Student: The target is an RxLR effector protein from Phytophthora parasitica: MRIKSWVKAKKTDDYVLTKLKLNELSDIALMEHAKFKIFEQFKIAGWLKEQATTTKAWKDLGLDRLSVAEVLEAAAFSTYVQYVLALNEKAKKIDFHNWKTLLGGGSETEFLVKVTTLVRKGRGITDLKLMVGSGSRSLEQEHNSIESPFVT

The starting design is a 67-residue minibinder: SNELLFKIFESMPDSPEEGMERVRKLAKELGPDVEKEFDEESKKYKDEESQRKFAVKFLLKIIKKLQ

Modelled complex:
Amino acid sequence: MRIKSWVKAKKTDDYVLTKLKLNELSDIALMEHAKFKIFEQFKIAGWLKEQATTTKAWKDLGLDRLSVAEVLEAAAFSTYVQYVLALNEKAKKIDFHNWKTLLGGGSETEFLVKVTTLVRKGRGITDLKLMVGSGSRSLEQEHNSIESPFVT
Amino acid sequence: SNELLFKIFESMPDSPEEGMERVRKLAKELGPDVEKEFDEESKKYKDEESQRKFAVKFLLKIIKKLQ
Repeated sequence: MRIKSWVKAKKTDDYVLTKLKLNELSDIALMEHAKFKIFEQFKIAGWLKEQATTTKAWKDLGLDRLSVAEVLEAAAFSTYVQYVLALNEKAKKIDFHNWKTLLGGGSETEFLVKVTTLVRKGRGITDLKLMVGSGSRSLEQEHNSIESPFVT
Repeated sequence: SNELLFKIFESMPDSPEEGMERVRKLAKELGPDVEKEFDEESKKYKDEESQRKFAVKFLLKIIKKLQ
């Protein structure tokens, strides 16, 4: 209930973090805090309402400025993964037709995160190919389909 | 990288036992040669941690092929 009110009122991240008493915590303390999930739900609800791409969510969370090693340790990484999962759940509903477009695009790191997350949730090759084809990621020049990656 | 995929692979509590099987199913969809490679290589790993690390490496090869 309160999350919907904050989303409708377009409250800032700082406002919500302060209300949850999370606003002065390190990333480690934040990830361990019982109320961190409520903040994640606030972010996800806002992105779902706006139909934000996963690339926008990645940038909103500041992950685009981090190395891979830093992403692995960031509290924000958990929130990104939760958004990918939320889009996957929405894709099961008949009235959410553009979910694959929202999952498309982004860096190689974002792509690896999204595909691994979806495979762990049972998505198969057909769905993954559609996700790749519907995003901005090109298959032509970077795809090495002539060579077999499985010999090494 | 392998570490990023491994962290995601290990962090999904609602499907703790199924990581290897989900990668195996992808291999099966790619073809019998790929499935055979997965099954034969997976037999080299006896403990759960090494099996999951193998699955992550195999998954990364699949993902790079999709690109």

Where do they meet?

Tutor: Mostly on the target's helices. The binder's first helix lies against target L72, F77 and the stretch from L112 to R120. Its second covers V119, G122, G124, I125 and L128, and its fourth reaches F111, V115 and K129, among others. Every structure and binding outcome here comes from computation, with no measurement behind it.

Student: With the starting design as the current lead, what does the binder mutation V34→I do?

Tutor: V34, in helix 3, has no stable contact with the target. Predicted affinity stays about level. Isoleucine finds no partner either, and binder M12 loses touch with target L85 at no evident cost.

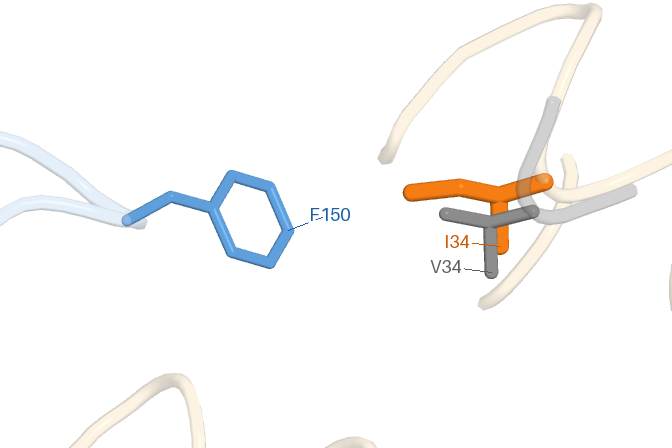
V34→I near target F150, with the old side chain gray, the new one orange and target residues blue. Here and below, any dashes link polar atoms that lie close in one sampled model; the text counts only contacts that most of the models share.

Student: And K53→Q?

Tutor: K53 sits in helix 4, clear of the target. Predicted affinity hardly moves. Glutamine also stays clear, so the positive charge seems unimportant here. The contact between binder M12 and target L85 again drops out.

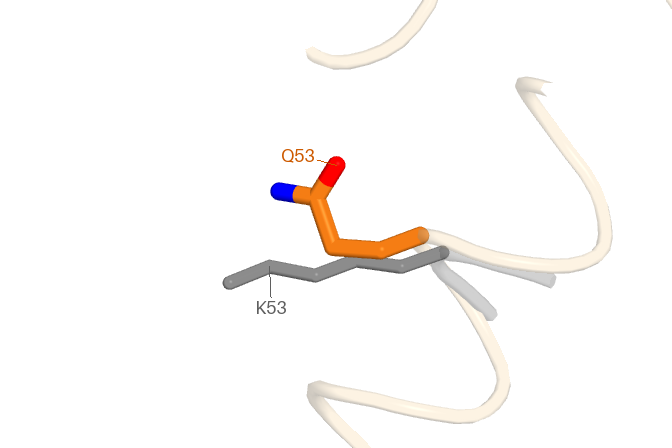
K53→Q, with no target residue near enough to draw.

Student: What about S1→I?

Tutor: S1, at the binder's tip, only grazes target L112. Predicted affinity is about the same. Isoleucine settles against L112 and helix 1 gains contacts, but binder R22 loses its contact with target V119 and its hydrogen bond to the R120 backbone. The gains and losses may cancel.

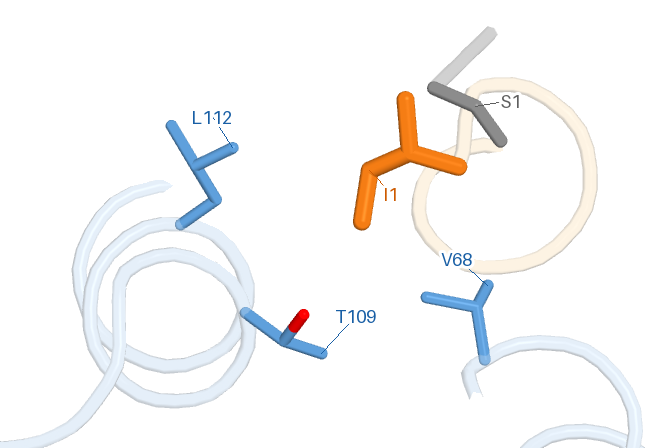
S1→I beside target V68, T109 and L112.

Student: How does E29→L fare?

Tutor: E29, in helix 2, rests against target G124 and I125 and hydrogen-bonds to the I125 backbone. Predicted affinity falls sharply, and the binder can no longer be placed reliably. Glutamate can accept a hydrogen bond from a backbone NH, while a leucine side chain cannot, which is the likely cause.

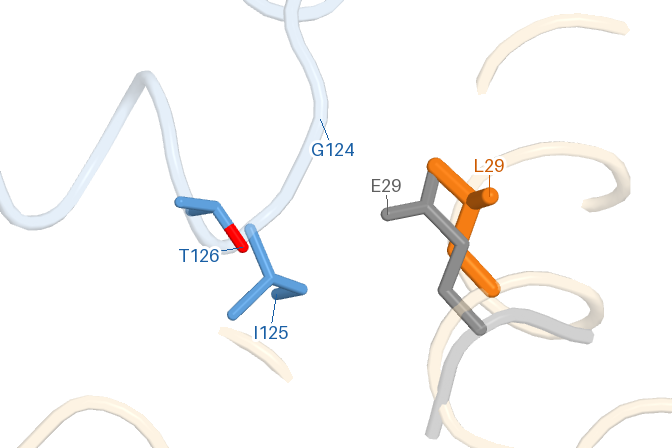
E29→L beside target G124, I125 and T126.

Student: What happens with P16→F?

Tutor: P16 lies in the loop after helix 1 and makes no lasting target contact. Predicted affinity is essentially unchanged. The aromatic ring makes none either, so it apparently has nothing to bury itself against. Binder M12 again lets go of target L85.

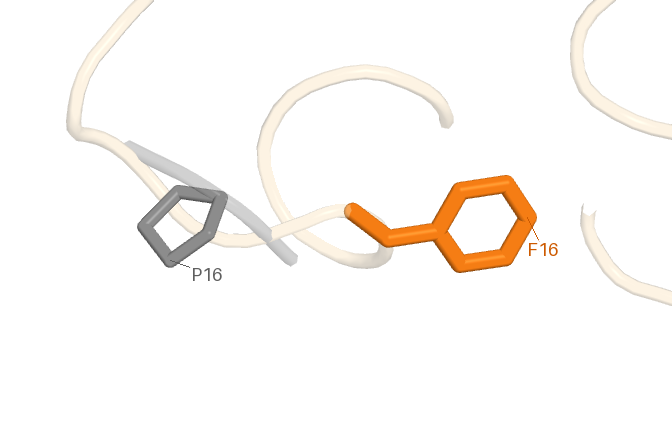
P16→F, with no target residue in drawing range.

Student: And S1→L?

Tutor: This replaces the same serine that skims target L112. Predicted affinity holds steady. Like isoleucine, leucine meets L112 and helix 1 gains contacts, while binder R22 gives up the same ones as before. With either side chain, a more hydrophobic tip seems only to trade contacts.

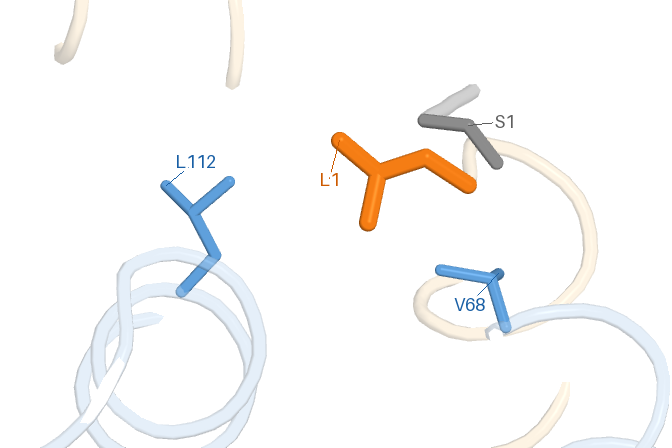
S1→L beside target V68 and L112.

Student: What does F9→L do?

Tutor: F9, in helix 1, leans on target R120 and hydrogen-bonds to it through the binder's backbone. Predicted affinity is far lower, and no trustworthy binding position emerges. Leucine keeps the backbone atoms and is still hydrophobic, so the ring itself probably matters. Its flat face suits arginine, and it may also support the binder's fold.

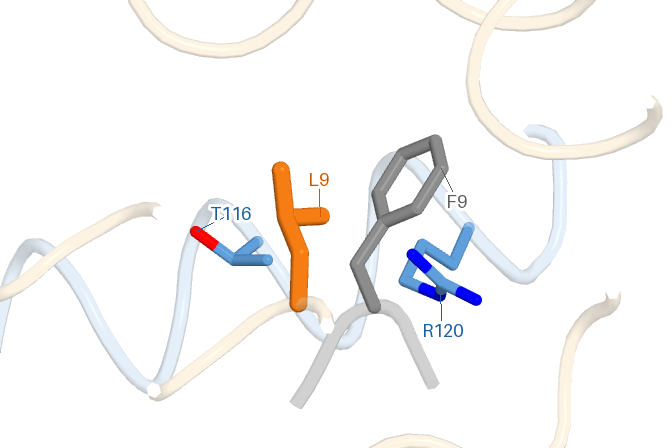
F9→L beside target T116 and R120.

Student: How about L66→G?

Tutor: L66, near the end of helix 4, lies against target L128 and K129. Predicted affinity falls steeply, leaving the binder's placement uncertain. Glycine offers no side chain to cover L128 or the hydrocarbon stem of K129, and it tends to loosen helices. Either effect could contribute.

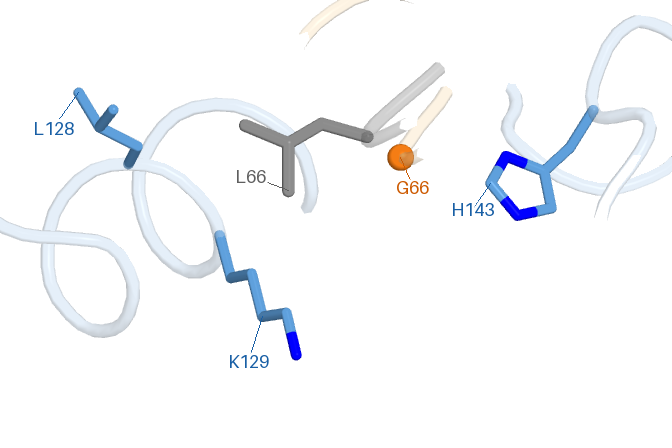
L66→G beside target L128, K129 and H143.

Student: And E37→Q?

Tutor: E37, in helix 3, has no regular partner on the target. Predicted affinity remains much as it was. Glutamine does touch target F150 and hydrogen-bonds to its backbone, and binder F9 gains target T116. F150 lies in a loop near the chain's end, where a contact may be too mobile to add much.

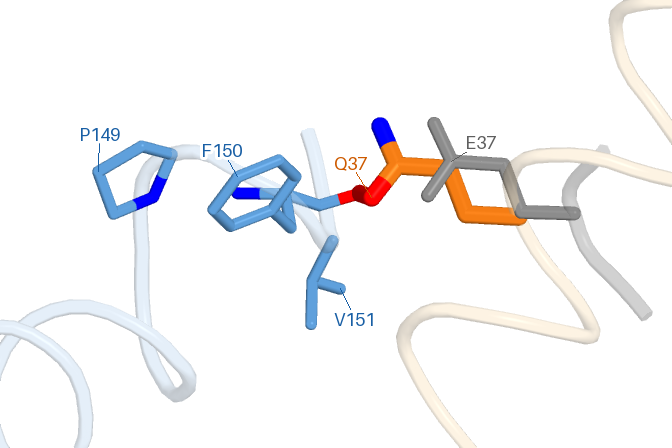
E37→Q beside target P149, F150 and V151.

Student: What comes of L26→F?

Tutor: L26, in helix 2, nestles among target V119, G124, I125 and L128. Predicted affinity falls. Phenylalanine reaches those same residues, but contacts elsewhere rearrange, with binder L4, L5 and R22 losing target V113, L112 and V119 respectively. The patch seems to fit leucine better than a bulkier, rigid ring.

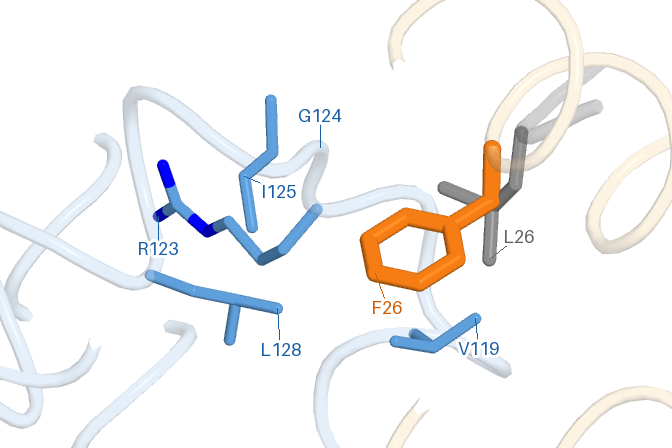
L26→F among target V119, R123, G124, I125 and L128.

Student: What about F9→N?

Tutor: This takes out the ring that lies against target R120, where the binder's backbone also bonds. Predicted affinity is much lower, with no dependable arrangement of the complex. Neither small, polar asparagine nor hydrophobic leucine stands in for phenylalanine, which strengthens the case for a large aromatic surface here.

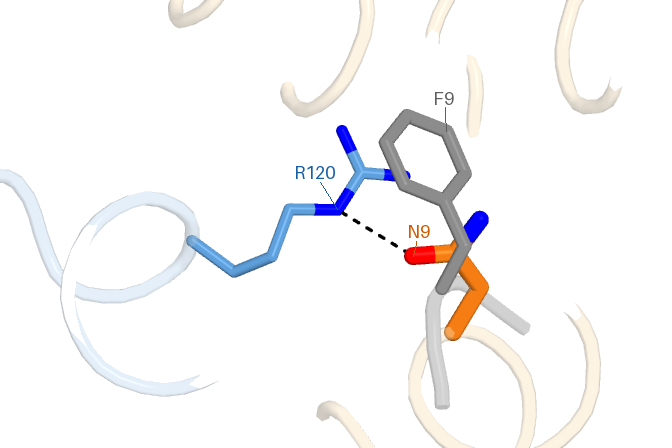
F9→N beside target R120.

Student: And N2→F?

Tutor: N2, at the start of helix 1, has no consistent target contact. Predicted affinity rises greatly, and this candidate becomes the current lead. F2 has no consistent contact either, but the binder shifts. Its L4 leaves target L72, F77 and V113 for E108 and L112, and its S1 backbone hydrogen-bonds to E108. The effect looks indirect, perhaps through how helix 1 sits, and the contacts do not reveal why phenylalanine causes it.

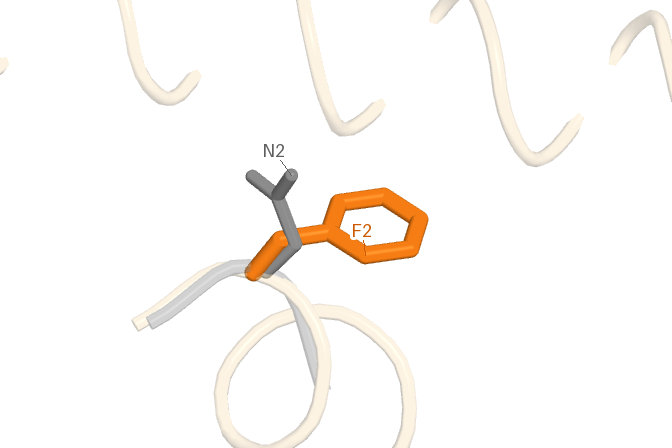
N2→F, with no target residue close enough to show.

Student: With F2 in place, what does E29→Y do?

Tutor: E29 still touches target G124 and I125 and bonds to the I125 backbone. Predicted affinity falls far below that of the current lead, and the binding position becomes unclear. Tyrosine can hydrogen-bond, but it is bulky, neutral and different in reach. Taken with the leucine result, this suggests a need for glutamate's particular geometry and charge.

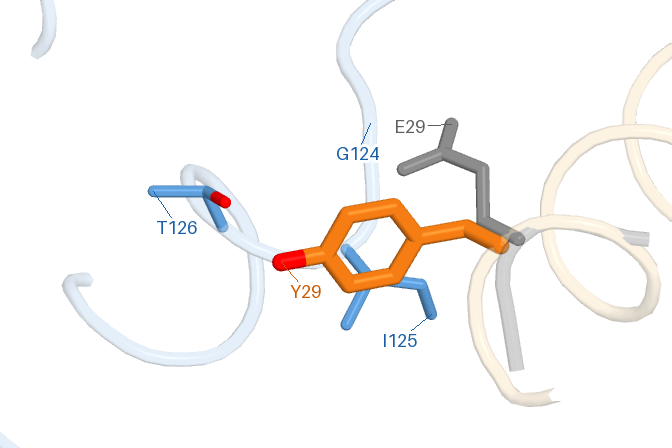
E29→Y beside target G124, I125 and T126.

Student: How does L26→Q fare?

Tutor: L26 is the leucine covering target V119, G124, I125 and L128. Predicted affinity is far lower. Glutamine forms hydrogen bonds to the backbone of target R123 and I125, but loses L128. The binder also shifts, returning its L4 to target L72 and F77 and breaking the bond from S1 to E108. The new hydrogen bonds apparently cannot replace a well-fitted hydrophobic side chain, and the phenylalanine result suggests that shape counts too.

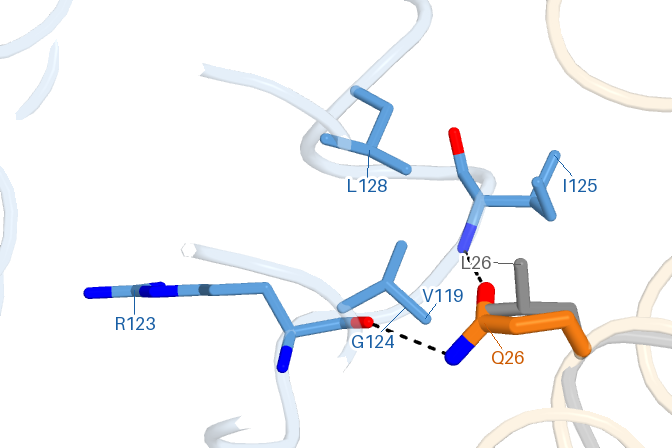
L26→Q among target V119, R123, G124, I125 and L128.

Student: What about Q67→L?

Tutor: Q67, the binder's C-terminal residue, touches target V132 in the current lead. Predicted affinity is lower. Leucine moves to target E108 and F111, and the binder shifts, with L4 back on L72 and F77 and the bond from S1 to E108 gone. Leucine may favor a seating that costs helix 1 the contacts it gained with F2.

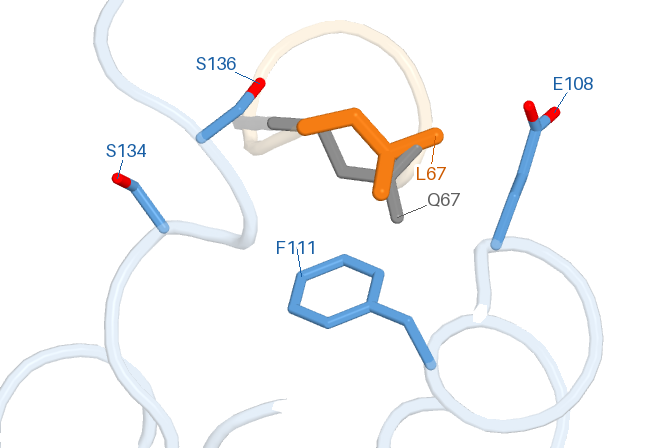
Q67→L with target E108, F111, S134 and S136.

Student: And P13→I?

Tutor: P13, in the loop after helix 1, just brushes target K121. Predicted affinity falls a long way. Isoleucine contacts target R120, and binder M12 gains a backbone hydrogen bond to that arginine, but binder F9 loses its own, along with its contact with V119. Proline's rigidity probably holds the loop in a shape that lets F9 sit well.

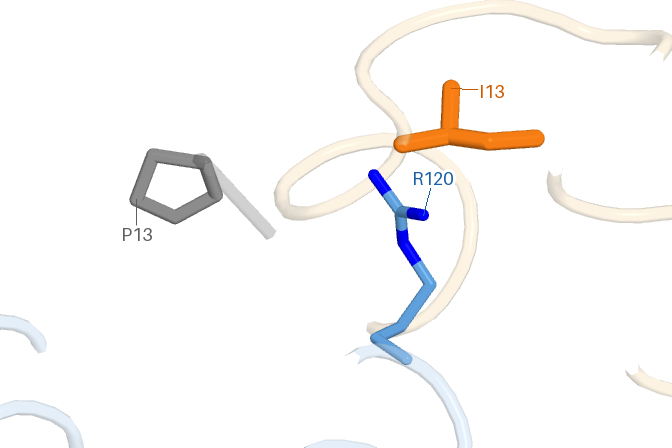
P13→I beside target R120.

Student: What does S11→A do?

Tutor: S11, at the end of helix 1, touches target L72. Predicted affinity is higher, and this candidate takes over as the current lead. Alanine keeps the L72 contact, binder K7 moves from target V68 to L72, and binder M12 and P13 gain K121 and F77 respectively. A methyl group plausibly suits the neighboring leucine better than a hydroxyl does, and alanine also favors helices.

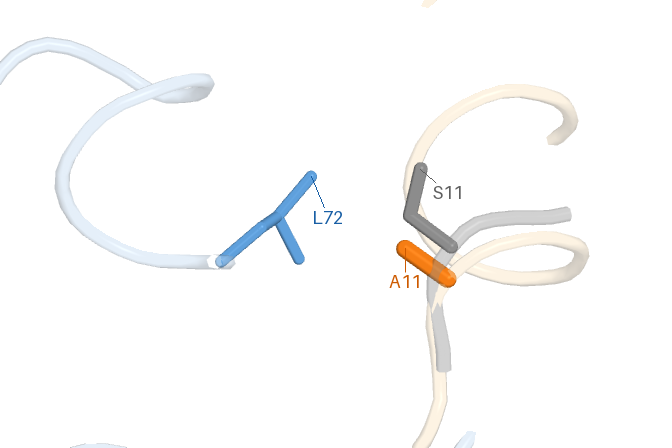
S11→A beside target L72.

Student: Which design comes out best overall?

Tutor: The one carrying N2→F + S11→A. Its predicted affinity is far higher than the starting design's, and its interface is modelled with confidence. Its sequence is: SFELLFKIFEAMPDSPEEGMERVRKLAKELGPDVEKEFDEESKKYKDEESQRKFAVKFLLKIIKKLQ

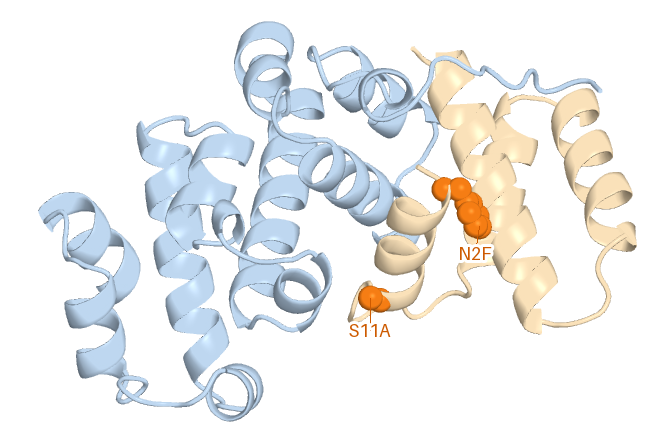
The final complex, with the target pale blue, the binder pale orange and the side chains that differ from the start as orange spheres.

Student: So what does this target want from a binder?

Tutor: The predictions favor an aromatic ring at binder position 9 against target R120, a leucine at 26 over V119, G124, I125 and L128, and a glutamate at 29 bonding to the I125 backbone. They favor leucine over glycine at 66, beside L128 and K129, proline at 13 to shape the loop, and glutamine over leucine at 67. Helix 1 does best with alanine at 11 against L72 and phenylalanine at 2, which seems to act indirectly.

Binder L4, L5, I8, M12, L59 and I63 supply further hydrophobic cover, and R22 bonds to the target's backbone, although no candidate tests these positions. The mutations tried at 1, 16, 34, 37 and 53 make little predicted difference. The predictions argue against removing the ring at 9, putting a bulky or polar residue at 26, or replacing the glutamate at 29 or the proline at 13. They also caution against accepting a new contact that displaces those already holding the binder in position.